# Nanobody mutants against an mRNA interferase

The target is an mRNA interferase from the Patescibacteria group.

Target sequence: MKQGEIWLVDFPEGEGHEFYKERPALIIESDKQIVKSSIVTIMPITSNINNQVEYDLFLIRNNYNNLNRDSVLKCYDITGFDKTRFLKKIGKVKVDILEEVKDYLRLHFDL

Starting nanobody, numbered sequentially: QVQLVETGGGLVQAGGSLRLSCAASGSISSIYLMGWFRQAPGKEREFVATIFTSSPITYYADSVKGRFTISRDNGKNMVYLQMHSLKPEDTAIYYCAASELEAPRRVRLYKYWGQGTQVTVSS

The predicted pose of the binder on its target:
Amino acid sequence: MKQGEIWLVDFPEGEGHEFYKERPALIIESDKQIVKSSIVTIMPITSNINNQVEYDLFLIRNNYNNLNRDSVLKCYDITGFDKTRFLKKIGKVKVDILEEVKDYLRLHFDL
Amino acid sequence: QVQLVETGGGLVQAGGSLRLSCAASGSISSIYLMGWFRQAPGKEREFVATIFTSSPITYYADSVKGRFTISRDNGKNMVYLQMHSLKPEDTAIYYCAASELEAPRRVRLYKYWGQGTQVTVSS
Repeated sequence: MKQGEIWLVDFPEGEGHEFYKERPALIIESDKQIVKSSIVTIMPITSNINNQVEYDLFLIRNNYNNLNRDSVLKCYDITGFDKTRFLKKIGKVKVDILEEVKDYLRLHFDL
Repeated sequence: QVQLVETGGGLVQAGGSLRLSCAASGSISSIYLMGWFRQAPGKEREFVATIFTSSPITYYADSVKGRFTISRDNGKNMVYLQMHSLKPEDTAIYYCAASELEAPRRVRLYKYWGQGTQVTVSS
């Protein structure tokens, strides 16, 4: 597990849309913290592009991310899950996307 | 190689509207993003708005949200910036830009640039 990787993650059952418990997510946790912790911080990825809001990042499917379709990275939905919920590595984002995510985090947390 | 040509700039009173157009030509199949940046006198070039060539997904700077709308003409290689409720602080040279990368807001990642069109908003 490394920062910038996309994993299939077993999300807890939520209200509303129940037919996707397993969803892609971007690992935003630092590599240093990943090795030290049982919890890994992520941003969810959804193919529902009609729900894109400001700062969500559009992801065009490609050979790096291996997404099944064009998707949206939900940058506001920052969440931590136990490593046992991480099912398999799907792919990774390119450095330009990861840098954009980091710029958003700096802005969002006033860093 | 991509060429970008802006049109539609001009002088307008505060509260007024303008529509900027950008025509793209050349090797445009590799372009993921087309958008607008602006540069006021003595300031750095800043992000305004951008749109993906493959979807209707758009991004806006906070300072223009709700006032500016970016759009594109299907199959015409045209991108538009509709500006409403213009303020004197919107006065700048507006540049059309295009990127072969997917990160929408970073000036440095836009490889292709037009020559710019002046927008002047008087009080």

All structures and binding effects here are inferred by computation, not observed in experiments.

## The CDR2 and CDR3 contacts

How does the nanobody respond to Ile57His + Glu102Val + Pro104Thr?

Prediction: The mutant is inferior by the score, so the starting design remains the incumbent. Originally, Ile57 rests on target Phe58, Glu102 meets target Ile60 and Asp96, and Pro104 lies against target Leu57 and Glu100. Losing nonpolar packing or proline's rigidity could matter, but the mutant has no reliable pose to inspect.

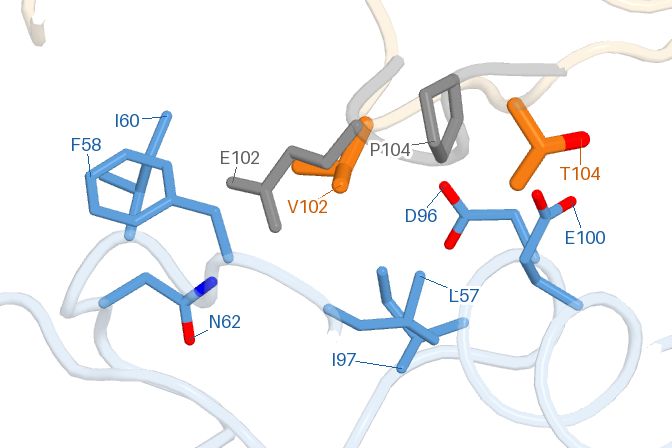
Glu102Val + Pro104Thr overlaid on the earlier pose near target Leu57, Ile60 and Glu100, with old side chains gray, new ones orange and target residues blue. The close-ups each come from a single predicted structure, whose polar contacts are dashed; the text follows the consensus of the predictions, so the two can differ.

What does Leu109Phe do in CDR3?

Prediction: Predicted affinity is much higher, and this mutant becomes the incumbent. Leucine only grazes target Asp96, whereas phenylalanine packs against target Asp96 and Glu99. Nanobody Arg108 gains a salt bridge to target Glu99, and Glu102 gains a hydrogen bond to the target Ile60 backbone. The larger ring probably helps seat the loop against the helix.

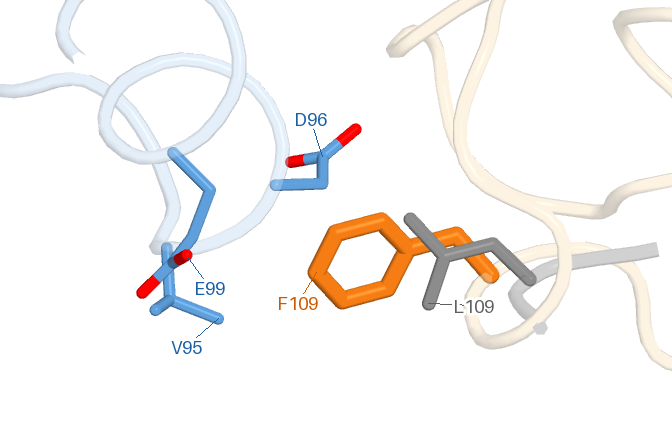
Leu109Phe beside target Val95, Asp96 and Glu99.

What follows from Tyr59Asp in CDR2?

Prediction: This is expected to be a weaker binder and is dropped. Tyr59 hydrogen-bonds to the backbone of target Asp56 and Phe58, while aspartate makes no lasting contact, and the pose shifts. It is probably too short, and its charge may suit this acidic neighbourhood poorly.

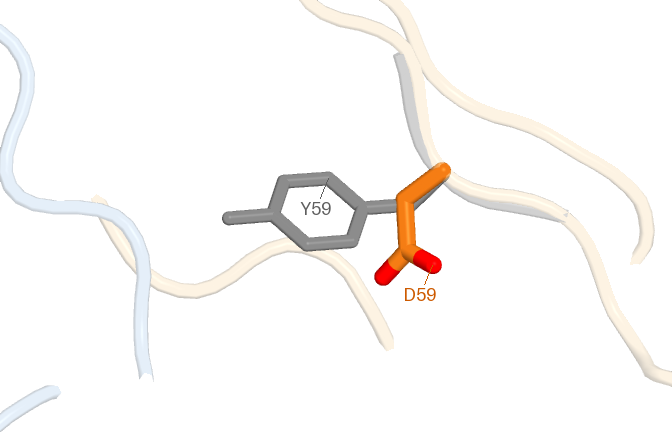
Tyr59Asp, with the earlier nanobody overlaid on the new pose and no target residue near enough to draw.

How does Tyr59Leu compare with the incumbent?

Prediction: It is far inferior by the score, and Tyr59 stays. Leucine packs on target Phe58, but its side chain cannot form tyrosine's hydrogen bonds, and the pose again moves. Nonpolar contact alone appears insufficient here.

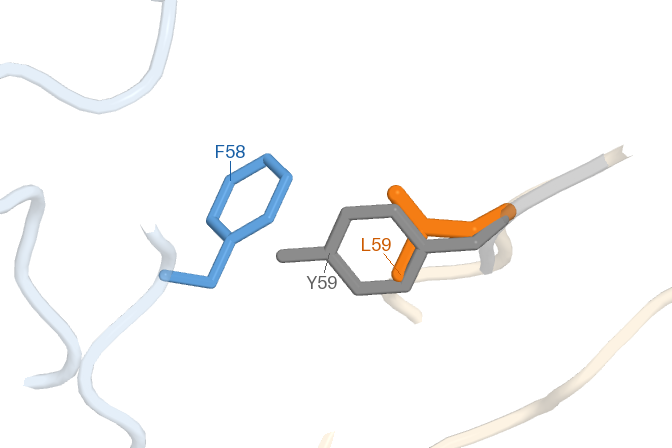
Tyr59Leu beside target Phe58, with the earlier nanobody overlaid on the new pose.

What is the effect of Glu102Asp in CDR3?

Prediction: The mutation is predicted to be strongly deleterious and is discarded. Aspartate retains the main-chain hydrogen bond to target Asp96 and the packing on target Ile97, but loses both the packing and the backbone bond at target Ile60. The charge is the same and the side chain one carbon shorter, so reach is the likely issue.

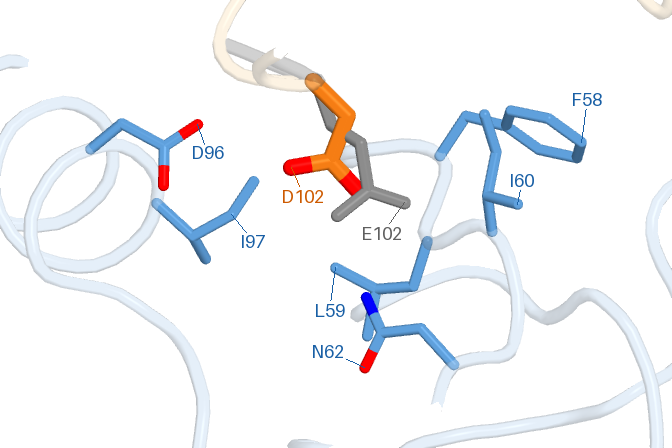
Glu102Asp among target Ile60, Asp96 and Ile97.

Where does Ser55Phe + Glu102Gln + Ala103Ser rank?

Prediction: The mutant is superior by the score and takes over as incumbent. In CDR2, Phe55 keeps serine's contact with target Phe58 and extends to target Asp70. Gln102 has glutamate's length without its charge and preserves the bond to the target Ile60 backbone. Ser103 adds a hydrogen bond to target Glu100, which alanine's side chain cannot make. Each could help, but their shares cannot be separated.

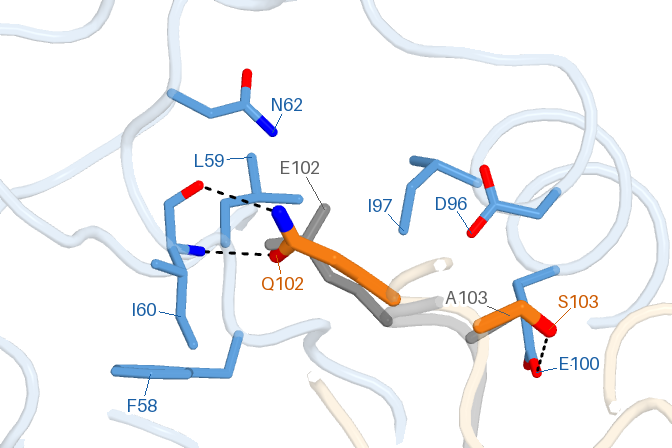
Glu102Gln + Ala103Ser near target Ile60, Asp96 and Glu100.

## CDR1 and its neighbouring loops

What happens with Tyr32Glu + Tyr59Trp + Leu101Ala?

Prediction: A much weaker binder is expected, leaving the incumbent in place. There, Tyr32 of CDR1 contacts target Ile60 and Asn62, Tyr59 bonds to target Gln52 and the target Phe58 backbone, and Leu101 packs on target Asp96. The mutant's pose is uncertain, though losing the Tyr59 hydroxyl is a plausible contributor.

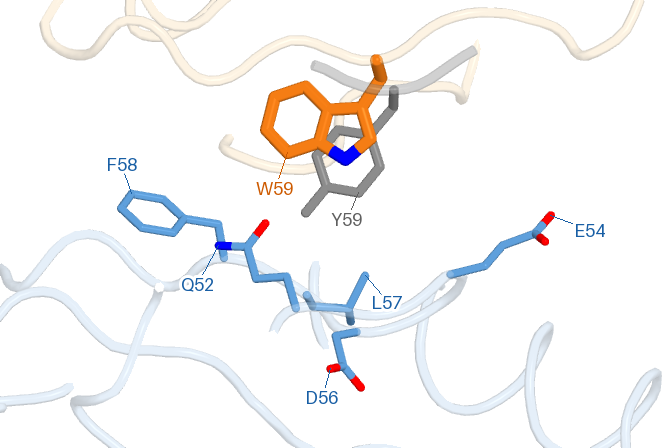
Tyr59Trp near target Gln52, Asp56 and Phe58.

How does Thr53Ala + Ser54Glu + Leu101Tyr fare?

Prediction: The combination is predicted to be about neutral and is not adopted. Nanobody position 53 has no steady contact before or after, and position 54 loses only a glancing touch on target Ile60. Tyr101 packs on target Asp96 as leucine does. These positions seem to have some latitude.

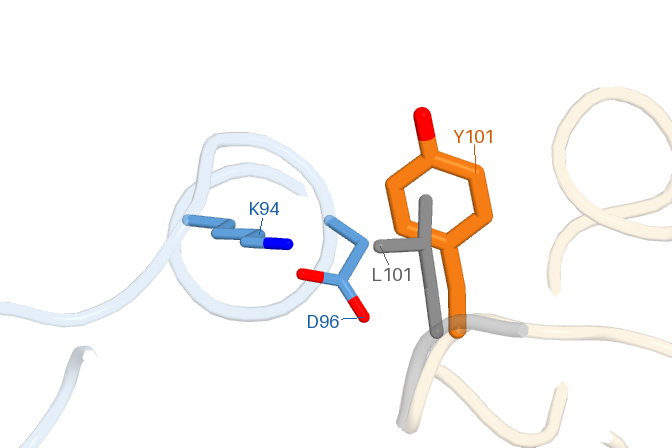
Leu101Tyr beside target Lys94 and Asp96.

What comes of Tyr32Lys + Phe55Trp + Tyr59Phe?

Prediction: Predicted affinity is far lower, and the incumbent stands. No dependable pose emerges. Phe59 lacks the hydroxyl for tyrosine's hydrogen bonds, lysine puts a charge where Tyr32 meets target Ile60, and tryptophan adds bulk where Phe55 meets target Phe58 and Asp70. Any of these could be responsible.

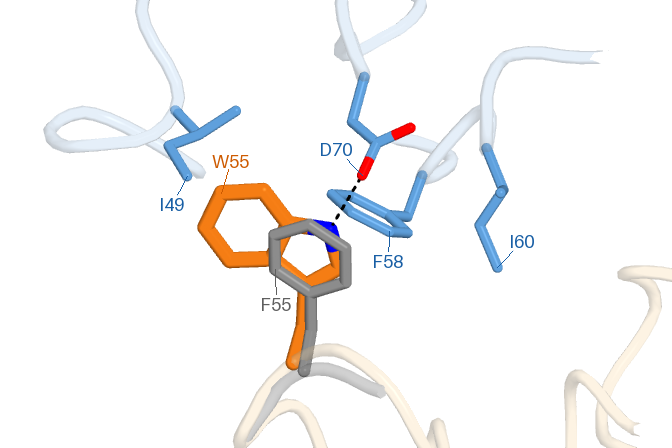
Phe55Trp near target Phe58, Ile60 and Asp70.

## CDR3 along the acidic helix

What does Arg105Ala + Arg106Gly + Phe109Ile do?

Prediction: This mutant is far inferior by the score and is set aside. In the incumbent, Arg105 forms a salt bridge with target Glu100, Arg106 pairs with target Glu99 and Asp103, and Phe109 covers target Val95, Asp96 and Glu99. Removing both charges and the ring plausibly loosens CDR3, although the mutant cannot be placed reliably.

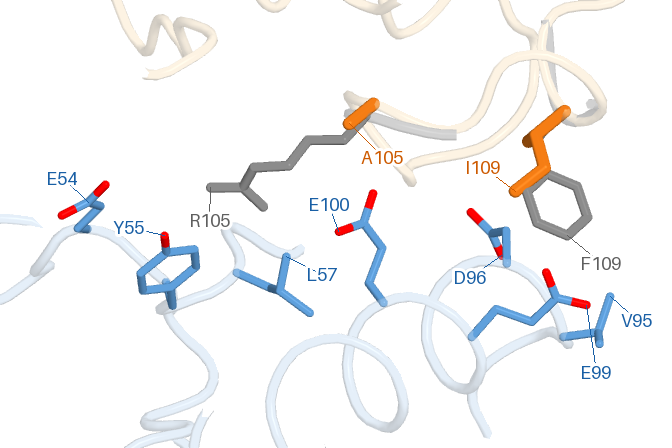
Arg105Ala + Phe109Ile overlaid on the earlier pose near target Val95, Glu99 and Glu100.

How does Tyr32Asp + Arg105Gln + Arg108Ser change the outlook?

Prediction: The set is predicted to be highly deleterious and is not kept. Neutral replacements cannot supply the salt bridges from Arg105 to target Glu100 and from Arg108 to target Glu99, while Asp32 adds negative charge. Poorer charge matching is a reasonable guess, with no trustworthy pose to confirm it.

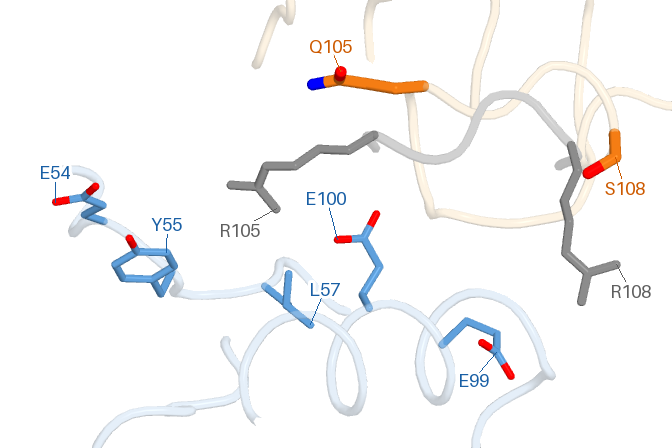
Arg105Gln + Arg108Ser near target Glu54, Glu99 and Glu100.

What is expected of Tyr32Glu + Tyr59Lys + Arg106His?

Prediction: It is expected to be a much weaker binder, so the incumbent holds. Glu32 still touches target Ile60 but loses the bond to target Asn62. Lys59 bonds to the target Asp56 backbone in place of tyrosine's two partners. His106 trades arginine's salt bridges for packing on target Glu100 and a hydrogen bond to target Asp103. The losses span all three loops, so blame is unclear.

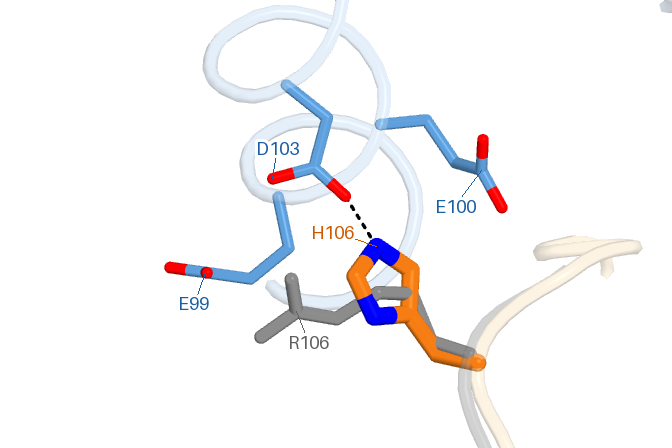
Arg106His beside target Glu99, Glu100 and Asp103.

Where does Ser54Met + Pro104His + Arg106Tyr land?

Prediction: Modelled affinity is much lower, and the mutant is rejected. Met54 finds no stable contact. His104 hydrogen-bonds to target Glu100 but gives up proline's packing on target Leu57. Tyr106 contacts target Glu100 and Asp103 without salt bridges. The new bonds apparently fail to compensate, perhaps because proline also shapes the loop.

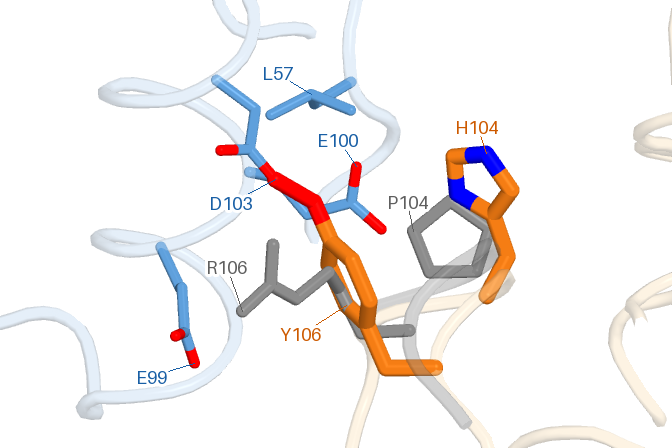
Pro104His + Arg106Tyr near target Leu57, Glu100 and Asp103.

What results from Tyr59Phe + Pro104Tyr + Phe109Gln?

Prediction: By the score it is far inferior, and the incumbent continues. The mutations remove the hydroxyl facing target Gln52, the proline against target Leu57 and the ring over target Val95. With no convincing pose, the cost cannot be assigned to any one.

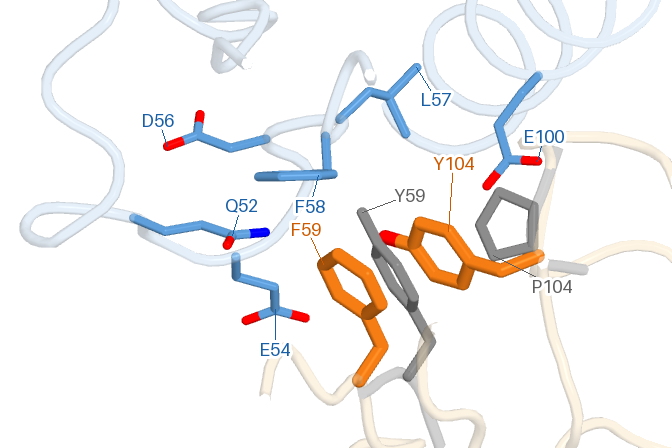
Tyr59Phe + Pro104Tyr near target Gln52, Leu57 and Glu100.

How does Tyr32Asn + Arg106Ile + Tyr110Phe perform?

Prediction: This is expected to be a stronger binder and becomes the incumbent. Asn32 keeps contact with target Ile60 but not Asn62, and position 110 has no steady contact either way. Ile106 packs on target Glu99 and Glu100, giving up arginine's salt bridges but also ending its closeness to the target's own positively charged Arg106. That relief may help, yet it cannot be the whole explanation, since the other mutants replacing this arginine fare poorly. Nanobody Tyr59 also regains its bond to the target Asp56 backbone. No single mutation can take the credit.

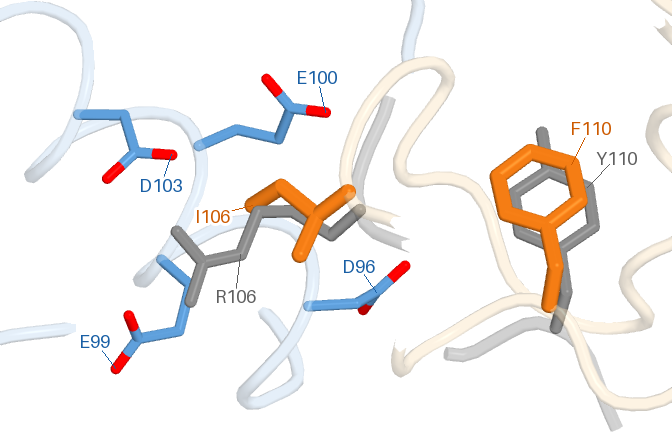
Arg106Ile + Tyr110Phe near target Glu99, Glu100 and Asp103.

What is the outcome of Ile57Asn + Gln102Trp + Arg108Thr?

Prediction: Predicted affinity is sharply lower, so none is carried forward. The mutant's placement is uncertain. Asparagine is a polar substitute for Ile57 against target Phe58, tryptophan may crowd glutamine's site by target Ile60 and Ile97, and threonine cannot form the salt bridge with target Glu99.

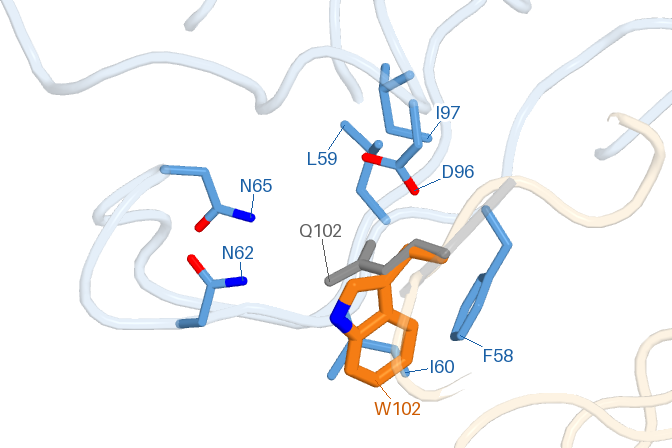
Gln102Trp overlaid on the earlier pose near target Ile60, Asp96 and Ile97.

What does Arg105Thr do on its own?

Prediction: The mutation is predicted to be strongly deleterious, and Arg105 stays. Arginine packs on target Glu100 and holds it through a salt bridge and a main-chain hydrogen bond. Threonine instead bonds to the target Tyr55 backbone. The pose shifts, and nanobody Asn32 and Phe52 lose target Ile60, suggesting that the long, positive side chain helps orient the whole nanobody.

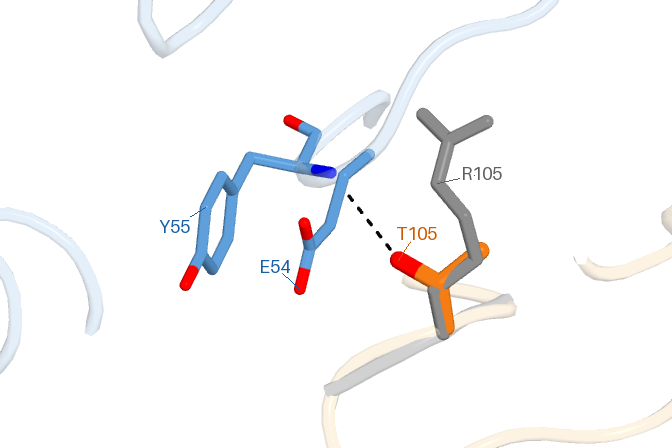
Arg105Thr near target Glu54 and Tyr55, with the earlier nanobody overlaid on the new pose.

How does Gln102Pro + Ser103Arg + Ile106Asp compare?

Prediction: The mutant is far inferior by the score and does not displace the incumbent. No credible pose is found. Proline lacks both glutamine's amide side chain and a backbone NH, arginine may be too large for serine's place by target Asp96 and Glu100, and Asp106 could be repelled by target Glu99 and Glu100.

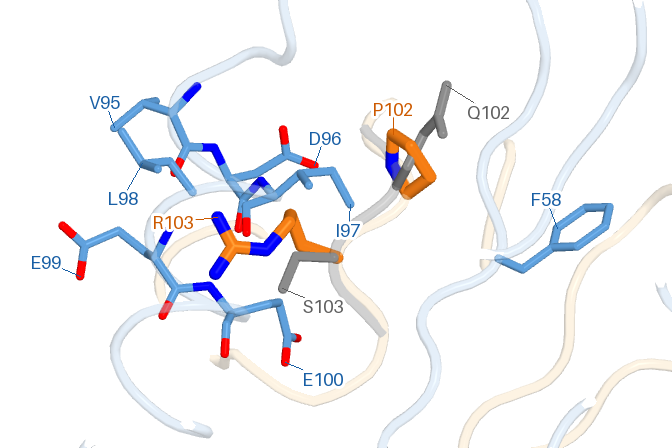
Gln102Pro + Ser103Arg overlaid on the earlier pose near target Asp96, Ile97 and Glu100.

## The whole interface

The best design carries Tyr32Asn + Ser55Phe + Glu102Gln + Ala103Ser + Arg106Ile + Leu109Phe + Tyr110Phe. It is far superior to the start by the score, and its interface is predicted with confidence.

Final nanobody: QVQLVETGGGLVQAGGSLRLSCAASGSISSINLMGWFRQAPGKEREFVATIFTSFPITYYADSVKGRFTISRDNGKNMVYLQMHSLKPEDTAIYYCAASELQSPRIVRFFKYWGQGTQVTVSS

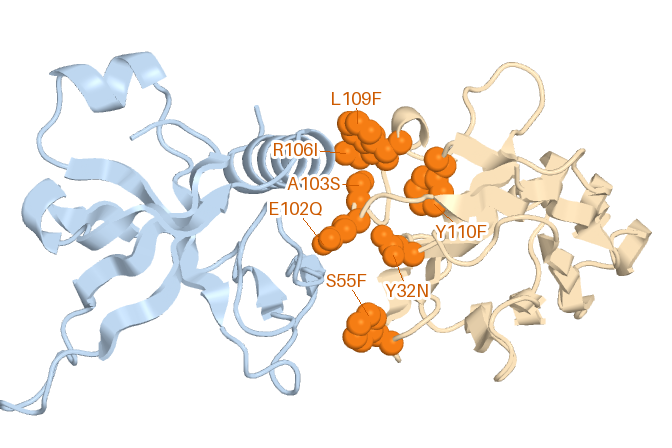
The final complex, with the target pale blue, the nanobody pale orange and side chains that differ from the start as orange spheres.

Around target Phe58 and Ile60, the predictions favor nonpolar packing from nanobody Phe52, Phe55 and Ile57, with Tyr59 hydrogen-bonding to target Gln52 and the nearby backbone. Nanobody position 102 appears to need a polar side chain long enough to reach the target Ile60 backbone, such as glutamine or glutamate.

Along the acidic helix, they favor an aromatic ring at nanobody position 109 and arginine at 105, each supported by a single mutation. Support for the small, polar Ser103, rigid Pro104, nonpolar Ile106 and positive Arg108 comes only from combinations and modelled contacts.

The predictions argue against replacing Tyr59, shortening position 102 or removing the arginine that pairs with target Glu100. Less directly, they discourage a charge at nanobody position 32 and the loss of Pro104.